# An antibody Fv against a Methylococcales prophage protein

Our target was a prophage protein from Methylococcales, or possibly one domain of it: MNKKPCAHEYLAATEFGQVVICKECGRVSLHLQDMSLQFSVESFIGVANTLNEAAGKIMATAQRKPTPPSLKIVKH

Our starting binder was an antibody Fv, with heavy-chain (HC) and light-chain (LC) variable domains: VH: EVQLQESGAELVRPGTSVKMSCKAAGYTFTNDFMGWVKQRPGHGLEWIGDIFLASGRVNYNEKFKGKATLTADTSSSTAYMQLSSLTSEDSALYYCARSQKETGPNFAYWGQGTLVTVSA VL: DIVMTQSPASLSASVGETVTITCRASENIDFFLTWYQQKQGKSPQLLVYNADNLAEGVPSRFSGSGSGTQFSLKINSLQPEDFGSYYCQHRYTLPMTFGTGTKLEIK

The two are predicted to dock like this:
Amino acid sequence: MNKKPCAHEYLAATEFGQVVICKECGRVSLHLQDMSLQFSVESFIGVANTLNEAAGKIMATAQRKPTPPSLKIVKH
Amino acid sequence: EVQLQESGAELVRPGTSVKMSCKAAGYTFTNDFMGWVKQRPGHGLEWIGDIFLASGRVNYNEKFKGKATLTADTSSSTAYMQLSSLTSEDSALYYCARSQKETGPNFAYWGQGTLVTVSA
Amino acid sequence: DIVMTQSPASLSASVGETVTITCRASENIDFFLTWYQQKQGKSPQLLVYNADNLAEGVPSRFSGSGSGTQFSLKINSLQPEDFGSYYCQHRYTLPMTFGTGTKLEIK
């Protein structure tokens, strides 16, 4: 019987949030400022893949946009 | 392996500004926070704000908005804090502190502190 | 702002004793509680993160516990190098705030 409390180790931390995992049970917590969401490892990986796909489409759209015309802003 | 070298002590007049530096020798700025903390007797430790070194995005404690300005220069591995409109309440020891990947946003490394004395 | 309150404010103890310092948050911070140690004349040092994880190089005589609003730092078999000030801190929401501090002095 495992009686050790959860030790939460960091998987990632950026200016947008923190992701920790409980070493004992594998629960993954995503903390976004004042909100925490909890996932199994499998569900977290699934959510990460969904977010990555969306981000890829956003980045591809931004790369296809014309470079802002520098001549449009040349005033002085 | 990681050392934070803060700039030297400052003796300044009220109403002026001071800009202090924090050089991260042997460290290339990446996905870590550099924070600034004020310490003076009777007030404990106060978080001023932090800058995410990869993006330059800054979080300020509202108490220090307008007082402190945080910047970073990736090419020199140096973070800066400028304090403006100095008063005697700004006399304190100011630490820079950096996070690391394994401990998240917590301050794993601290500089030696920059003493600022505001004297009329 | 979440207010972090430490108890006791100061504590005298002898080498070899076991002491416990507490930290209470005014609002739930889950497990996002950090402990720092500051020896006199020195910079703070990271001691514990996420309530109960020891930072690298921290002796096993230190242990942290708690969740929600109530947290403790326990130091077993005090050593001469353990005397100094201890601060808790959260970063559950911004602004992050530090506790009021506990000064641990040699008896």

The site ran across the target's strands, including His8, Tyr10, Thr14, Gln18, Val20 and His31, and out onto loop residues such as Glu15 and Asp34. The HC covered Thr14 and Glu15, the LC reached from His8 to Asp34, and both met at Tyr10 and Gln18. Binder residues are marked HC or LC and numbered sequentially along each chain.

Every structure and outcome you will meet here was a model's prediction, and none was tested at the bench. Each trial was made on, and compared with, the best design so far, which I'll call the working design.

## The LC loops at His8 and Asp34

Let's begin with LC F31T. That change seemed to hurt predicted binding. LC Phe31, in CDR-L1, had rested against the target's His8 and Val20, and with threonine there, the complex could no longer be modelled with confidence. Threonine is short and partly polar, so it probably could not cover the surface that the ring had covered. The phenylalanine stayed.

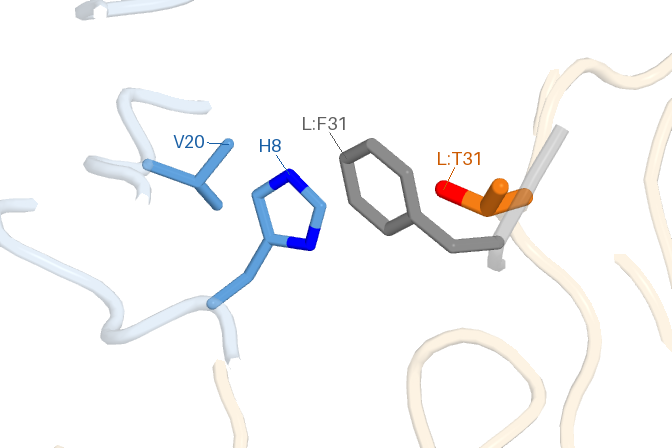
LC F31T beside target His8 and Val20, with the old side chain in gray, the new one in orange and target residues in blue. Here and below, any dashes link polar atoms that lie close in one sampled model; the text counts only contacts that most of the models share.

What LC T93I did, basically, was leave predicted binding as it was. LC Thr93, in CDR-L3, lay against the target's Asp34, and so did isoleucine. Both side chains branch at the beta carbon, and trading a hydroxyl for more hydrocarbon apparently offered little beside an acidic loop residue. The edit was not kept.

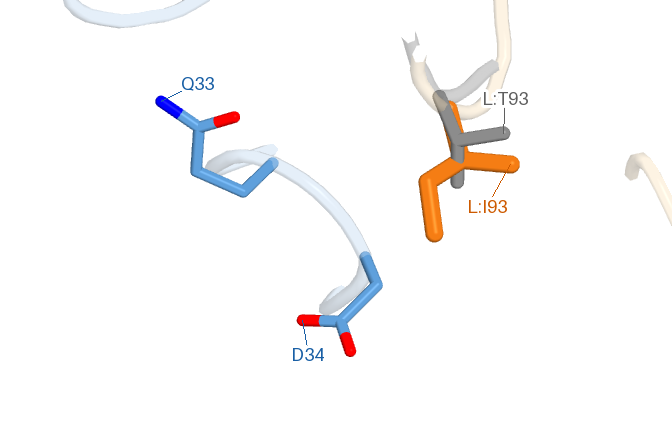
LC T93I with target Gln33 and Asp34.

## Around Tyr10 and Glu15

In the next trial, the edit was HC P105D. The predicted outcome for binding was a steep decline. HC Pro105, in CDR-H3, had nestled against the target's Tyr10 and Gln18, whereas the aspartate variant had no reliable placement on the target. Proline both stiffens a loop and offers a small nonpolar surface. Aspartate would give up both properties and bring a charge up to an aromatic ring, and any of that could have contributed. Proline remained.

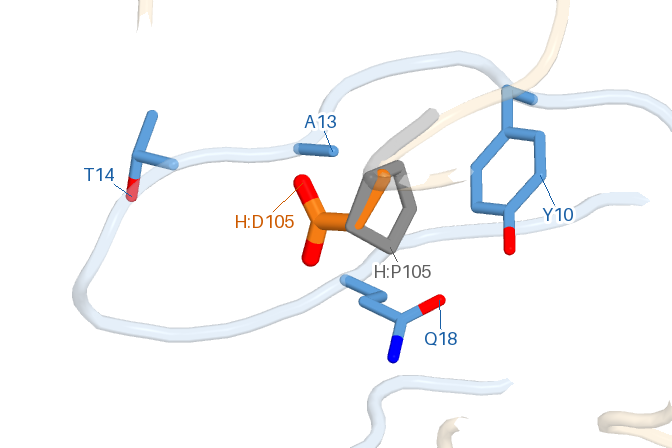
HC P105D, laid onto the earlier design's pose, with target Tyr10, Ala13, Thr14 and Gln18.

The HC F52Y change seemed to do next to nothing for predicted binding. In CDR-H2, the ring of HC Phe52 leaned on the target's Thr14 and Glu15, and the tyrosine ring did the same. The added hydroxyl found no hydrogen-bond partner on the target, so it appeared to be simply tolerated. The working design kept its phenylalanine.

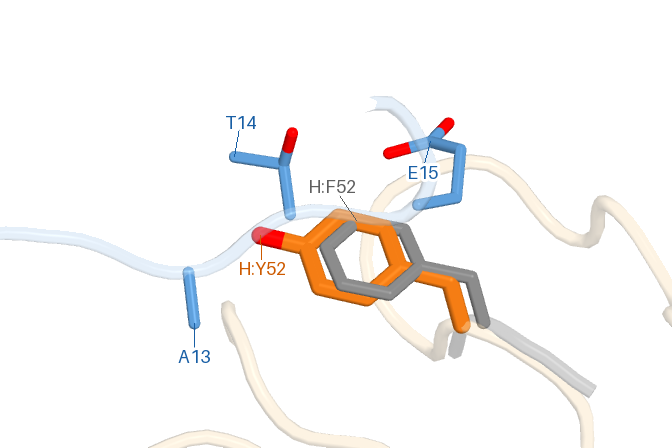
HC F52Y with target Ala13, Thr14 and Glu15.

Then came a pair, HC G104D + LC D52G, and what it did was leave modelled binding about where it had been. HC Gly104, in CDR-H3, had only grazed the target's Tyr10 and Ala13, while the aspartate settled against Tyr10. LC Asp52, in CDR-L2, had brushed target Pro5, Cys6 and Ala7, and glycine made no lasting contact.

The neighbors shifted too. HC Thr103 came up against target Leu11 and Ala12 and formed a backbone-to-backbone hydrogen bond with Ala13, but HC Pro105 lost touch with Gln18. Gains and losses may have cancelled, though we can't separate the effects of the two edits. Neither was carried forward.

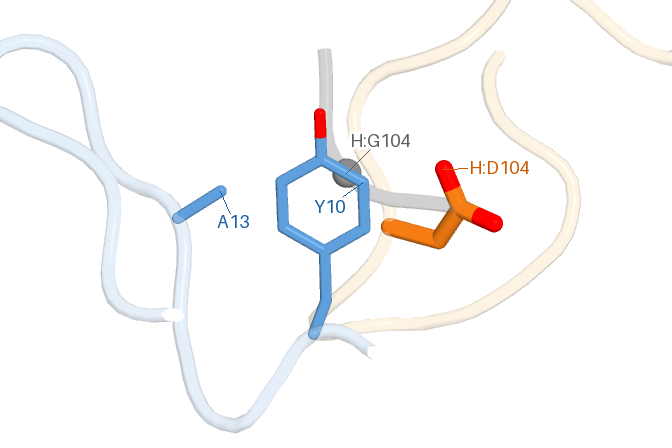
HC G104D with target Tyr10 and Ala13.

Back in CDR-H2, the edit was HC F52L, and the computed outcome for binding was a decline. Leucine still reached the target's Glu15 but let go of Thr14. Nearby, HC Phe33 picked up target Ala13 and HC Arg57 formed a salt bridge with Glu15, yet that did not make up the difference. Recall that tyrosine had held on to Thr14 and fared about as well as phenylalanine. My reading is that this spot suited a broad, flat ring. Leucine was dropped.

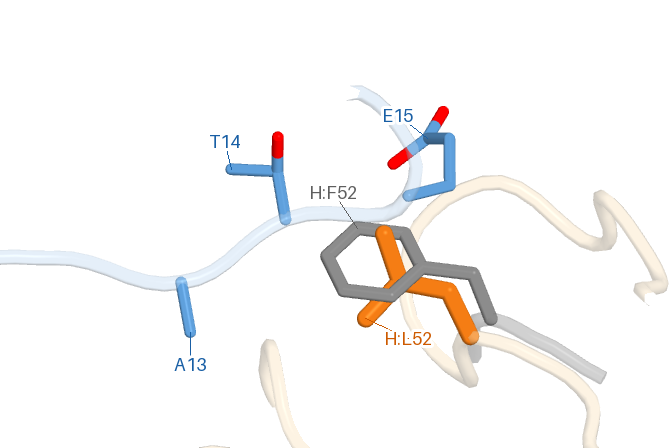
HC F52L with target Ala13, Thr14 and Glu15.

The HC N106L change seemed to hurt predicted binding badly. HC Asn106, in CDR-H3, had made only glancing contact with the target's Tyr10, yet the leucine variant could not be positioned with any certainty. So slight a contact hardly explains so large a loss. Leucine is similar in size but has no amide, so perhaps the asparagine's hydrogen bonding mattered near Tyr10 or within the loop. Asparagine was retained.

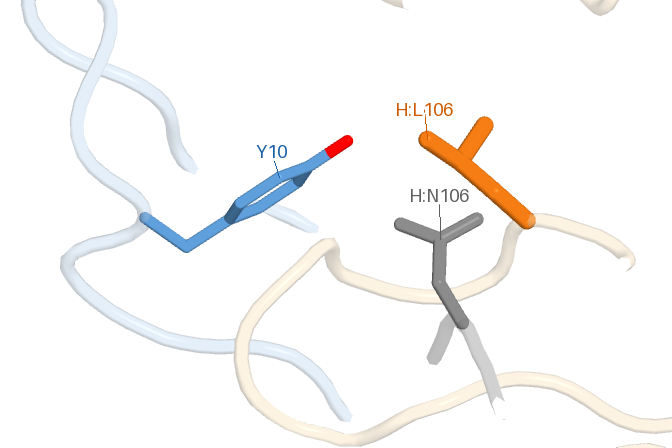
HC N106L with target Tyr10.

What HC G104N did, basically, was reduce predicted binding sharply. Glycine had just skimmed target Tyr10 and Ala13, and with asparagine the model gave no trustworthy arrangement of the complex. It is tempting to say that only glycine fitted, but the similarly sized aspartate had been accommodated, albeit alongside LC D52G. The contacts don't resolve that difference. Glycine stayed.

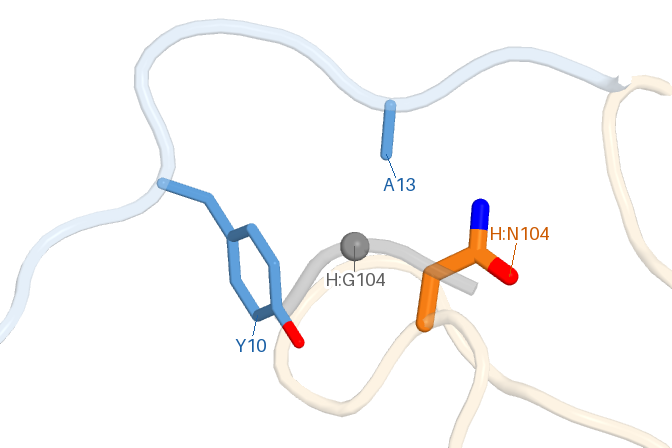
HC G104N with target Tyr10 and Ala13.

Over in the framework, the edit was LC Y49S. The expected outcome for binding was a decline. LC Tyr49, just before CDR-L2, had lain against the target's Tyr10, and serine made no consistent contact with the target. Serine keeps a hydroxyl but has neither the ring nor the reach, which suggests that Tyr10 benefited from a large neighbor here. The tyrosine stayed in place.

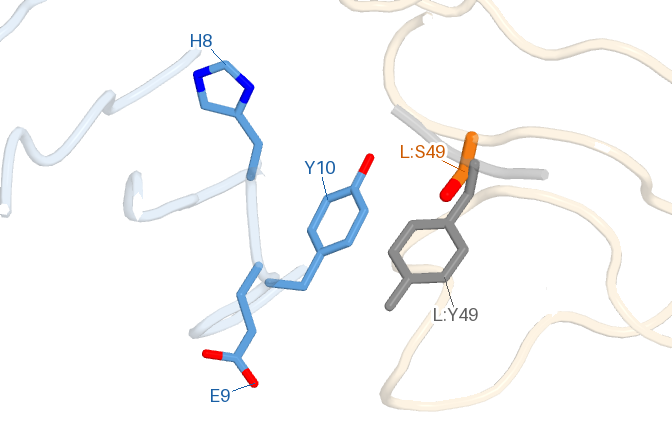
LC Y49S with target His8, Glu9 and Tyr10.

## CDR-L3 and the Gln33 loop

The LC L94Y change seemed to help predicted binding. LC Leu94, in CDR-L3, had been at the very edge of contact with the target's Gln33, and the tyrosine had no persistent target contact at all. The contacts therefore don't explain the gain. The larger ring may have steadied its own loop, but that is a guess. This variant became the working design.

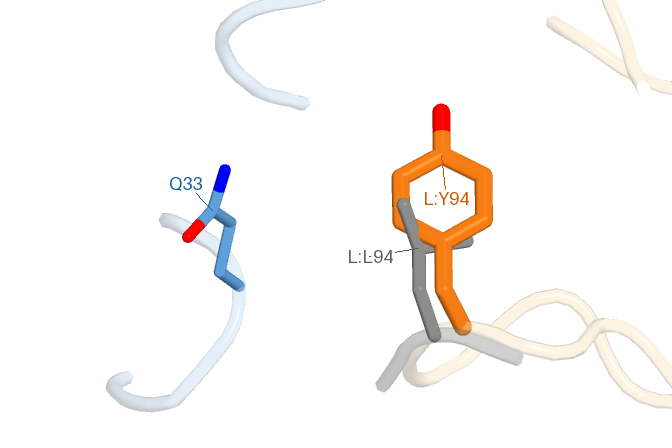
LC L94Y with target Gln33.

What LC R91K + LC M96Y did, on that new background, was boost predicted binding. Both positions belong to CDR-L3. LC Arg91 had hydrogen-bonded through its backbone to the target's Gln18, and lysine preserved that bond along with the positive charge. LC Met96 had not engaged the target in any regular way, whereas tyrosine formed a hydrogen bond with Gln33. Meanwhile, LC Asn50 stopped pressing against target His8.

A tyrosine hydroxyl on a long, rigid ring is a natural partner for a glutamine amide, so the new bond is a plausible contributor. But neither edit was tried alone, and the credit belongs to the pair. Both entered the working design.

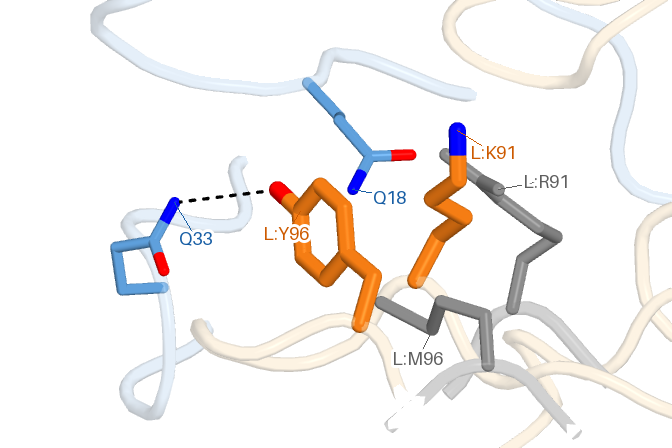
LC R91K + LC M96Y with target Gln18 and Gln33.

In this altered loop, the edit LC T93I came up again. The predicted outcome for binding was essentially no change. By now LC Thr93 was hydrogen-bonded to the target's Gln33, as well as lying against Gln33 and Asp34. Isoleucine stayed close to both but could not make the bond. Either that bond was worth little, or the extra nonpolar surface made up for it. Threonine was kept.

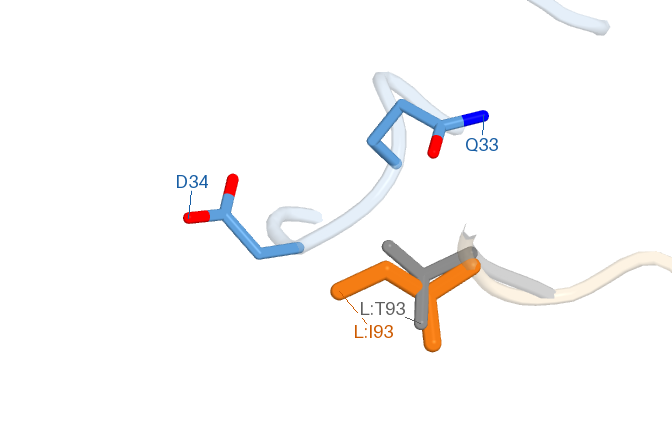
LC T93I with target Gln33 and Asp34.

## Across the LC face, from Cys6 to Asp34

The LC F31L change seemed to hurt binding in the model. Where LC Phe31 had spanned the target's His8 and Val20, leucine reached only His8. Set that beside the earlier threonine: a small polar residue and a medium-sized greasy one had both fallen short. Hydrophobicity alone was apparently not enough, and the breadth of the ring probably mattered. Phenylalanine remained.

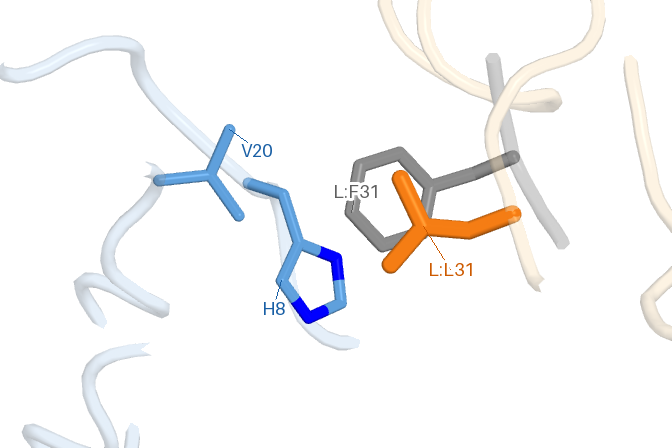
LC F31L with target His8 and Val20.

What LC D52N did, basically, was improve predicted binding. LC Asp52 had only lightly met the target's Pro5, Cys6 and Ala7, while asparagine made a hydrogen bond to the backbone of Cys6. Across the interface, HC Arg57 also gained a salt bridge with target Glu15.

Asparagine has nearly the shape of aspartate, but its amide can donate a hydrogen bond to a backbone carbonyl, which a carboxylate cannot. That may be why it suited this loop. Glycine had also removed the charge without a net gain, although its partner edit clouds the comparison. LC D52N joined the working design.

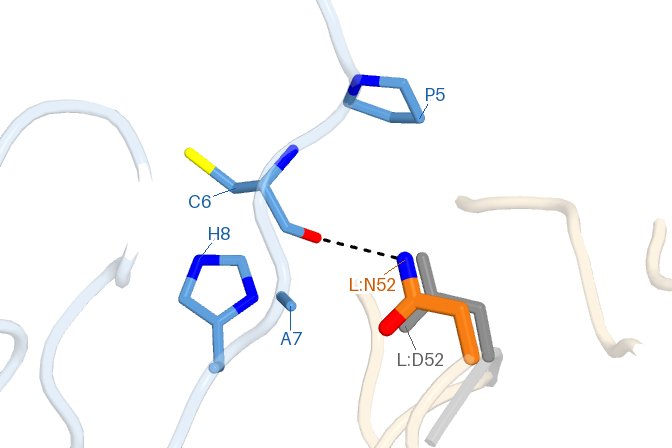
LC D52N with target Pro5, Cys6, Ala7 and His8.

On this background, the edit was once more LC T93I, and the computed outcome for binding was little or no change. Threonine's hydrogen bond to the target's Gln33 gave way to isoleucine's close contact with Gln33 and Asp34. The salt bridge from HC Arg57 to target Glu15 also disappeared, which hints that it was not decisive. The edit was not adopted.

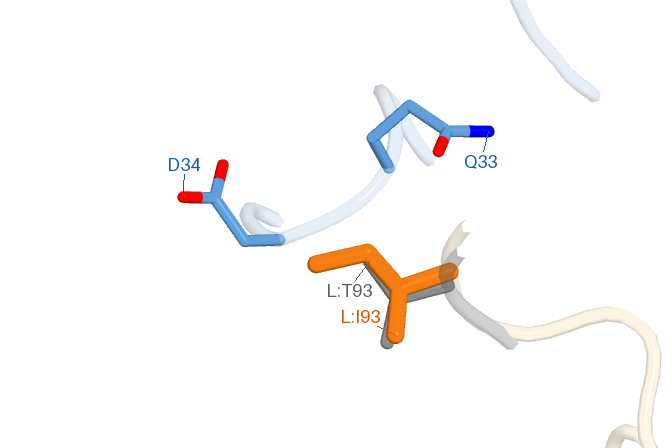
LC T93I on the updated working design, with target Gln33 and Asp34.

## What this target wants

The best design overall carried LC D52N + LC R91K + LC L94Y + LC M96Y, with the HC unchanged. It was predicted to bind far better than the start, and its interface was modelled with confidence.

Here is its sequence: VH: EVQLQESGAELVRPGTSVKMSCKAAGYTFTNDFMGWVKQRPGHGLEWIGDIFLASGRVNYNEKFKGKATLTADTSSSTAYMQLSSLTSEDSALYYCARSQKETGPNFAYWGQGTLVTVSA VL: DIVMTQSPASLSASVGETVTITCRASENIDFFLTWYQQKQGKSPQLLVYNANNLAEGVPSRFSGSGSGTQFSLKINSLQPEDFGSYYCQHKYTYPYTFGTGTKLEIK

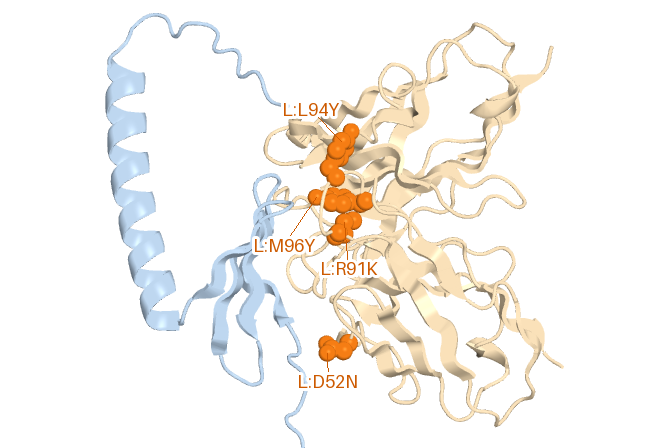
The whole final complex, with the target in pale blue, the binder in pale orange and side chains that differ from the start as orange spheres.

So what did the predictions favor? First, aromatic rings against the strands: phenylalanine at LC 31 across target His8 and Val20, tyrosine at LC 49 against Tyr10, and phenylalanine or tyrosine at HC 52 over Thr14 and Glu15. HC Phe33, LC Phe32 and LC Tyr92 also lined the interface, though they were never varied.

Second, they favored keeping CDR-H3 as it was, with HC Gly104, HC Pro105 against target Tyr10 and Gln18, and HC Asn106, which hydrogen-bonded to Tyr10 in the final model.

Third, they favored neutral hydrogen-bonding partners at the target's loops. LC Asn52 bonded to the backbone of Cys6, and LC Tyr96, introduced together with LC Lys91, bonded to Gln33. Tyrosine was also preferred at LC 94, whose backbone bonded to Gln33 in the final model, while LC 93 accepted threonine or isoleucine about equally.

What the predictions advised against was swapping the rings at LC 31, LC 49 or HC 52 for smaller side chains and, most strongly, putting asparagine at HC 104, aspartate at HC 105 or leucine at HC 106.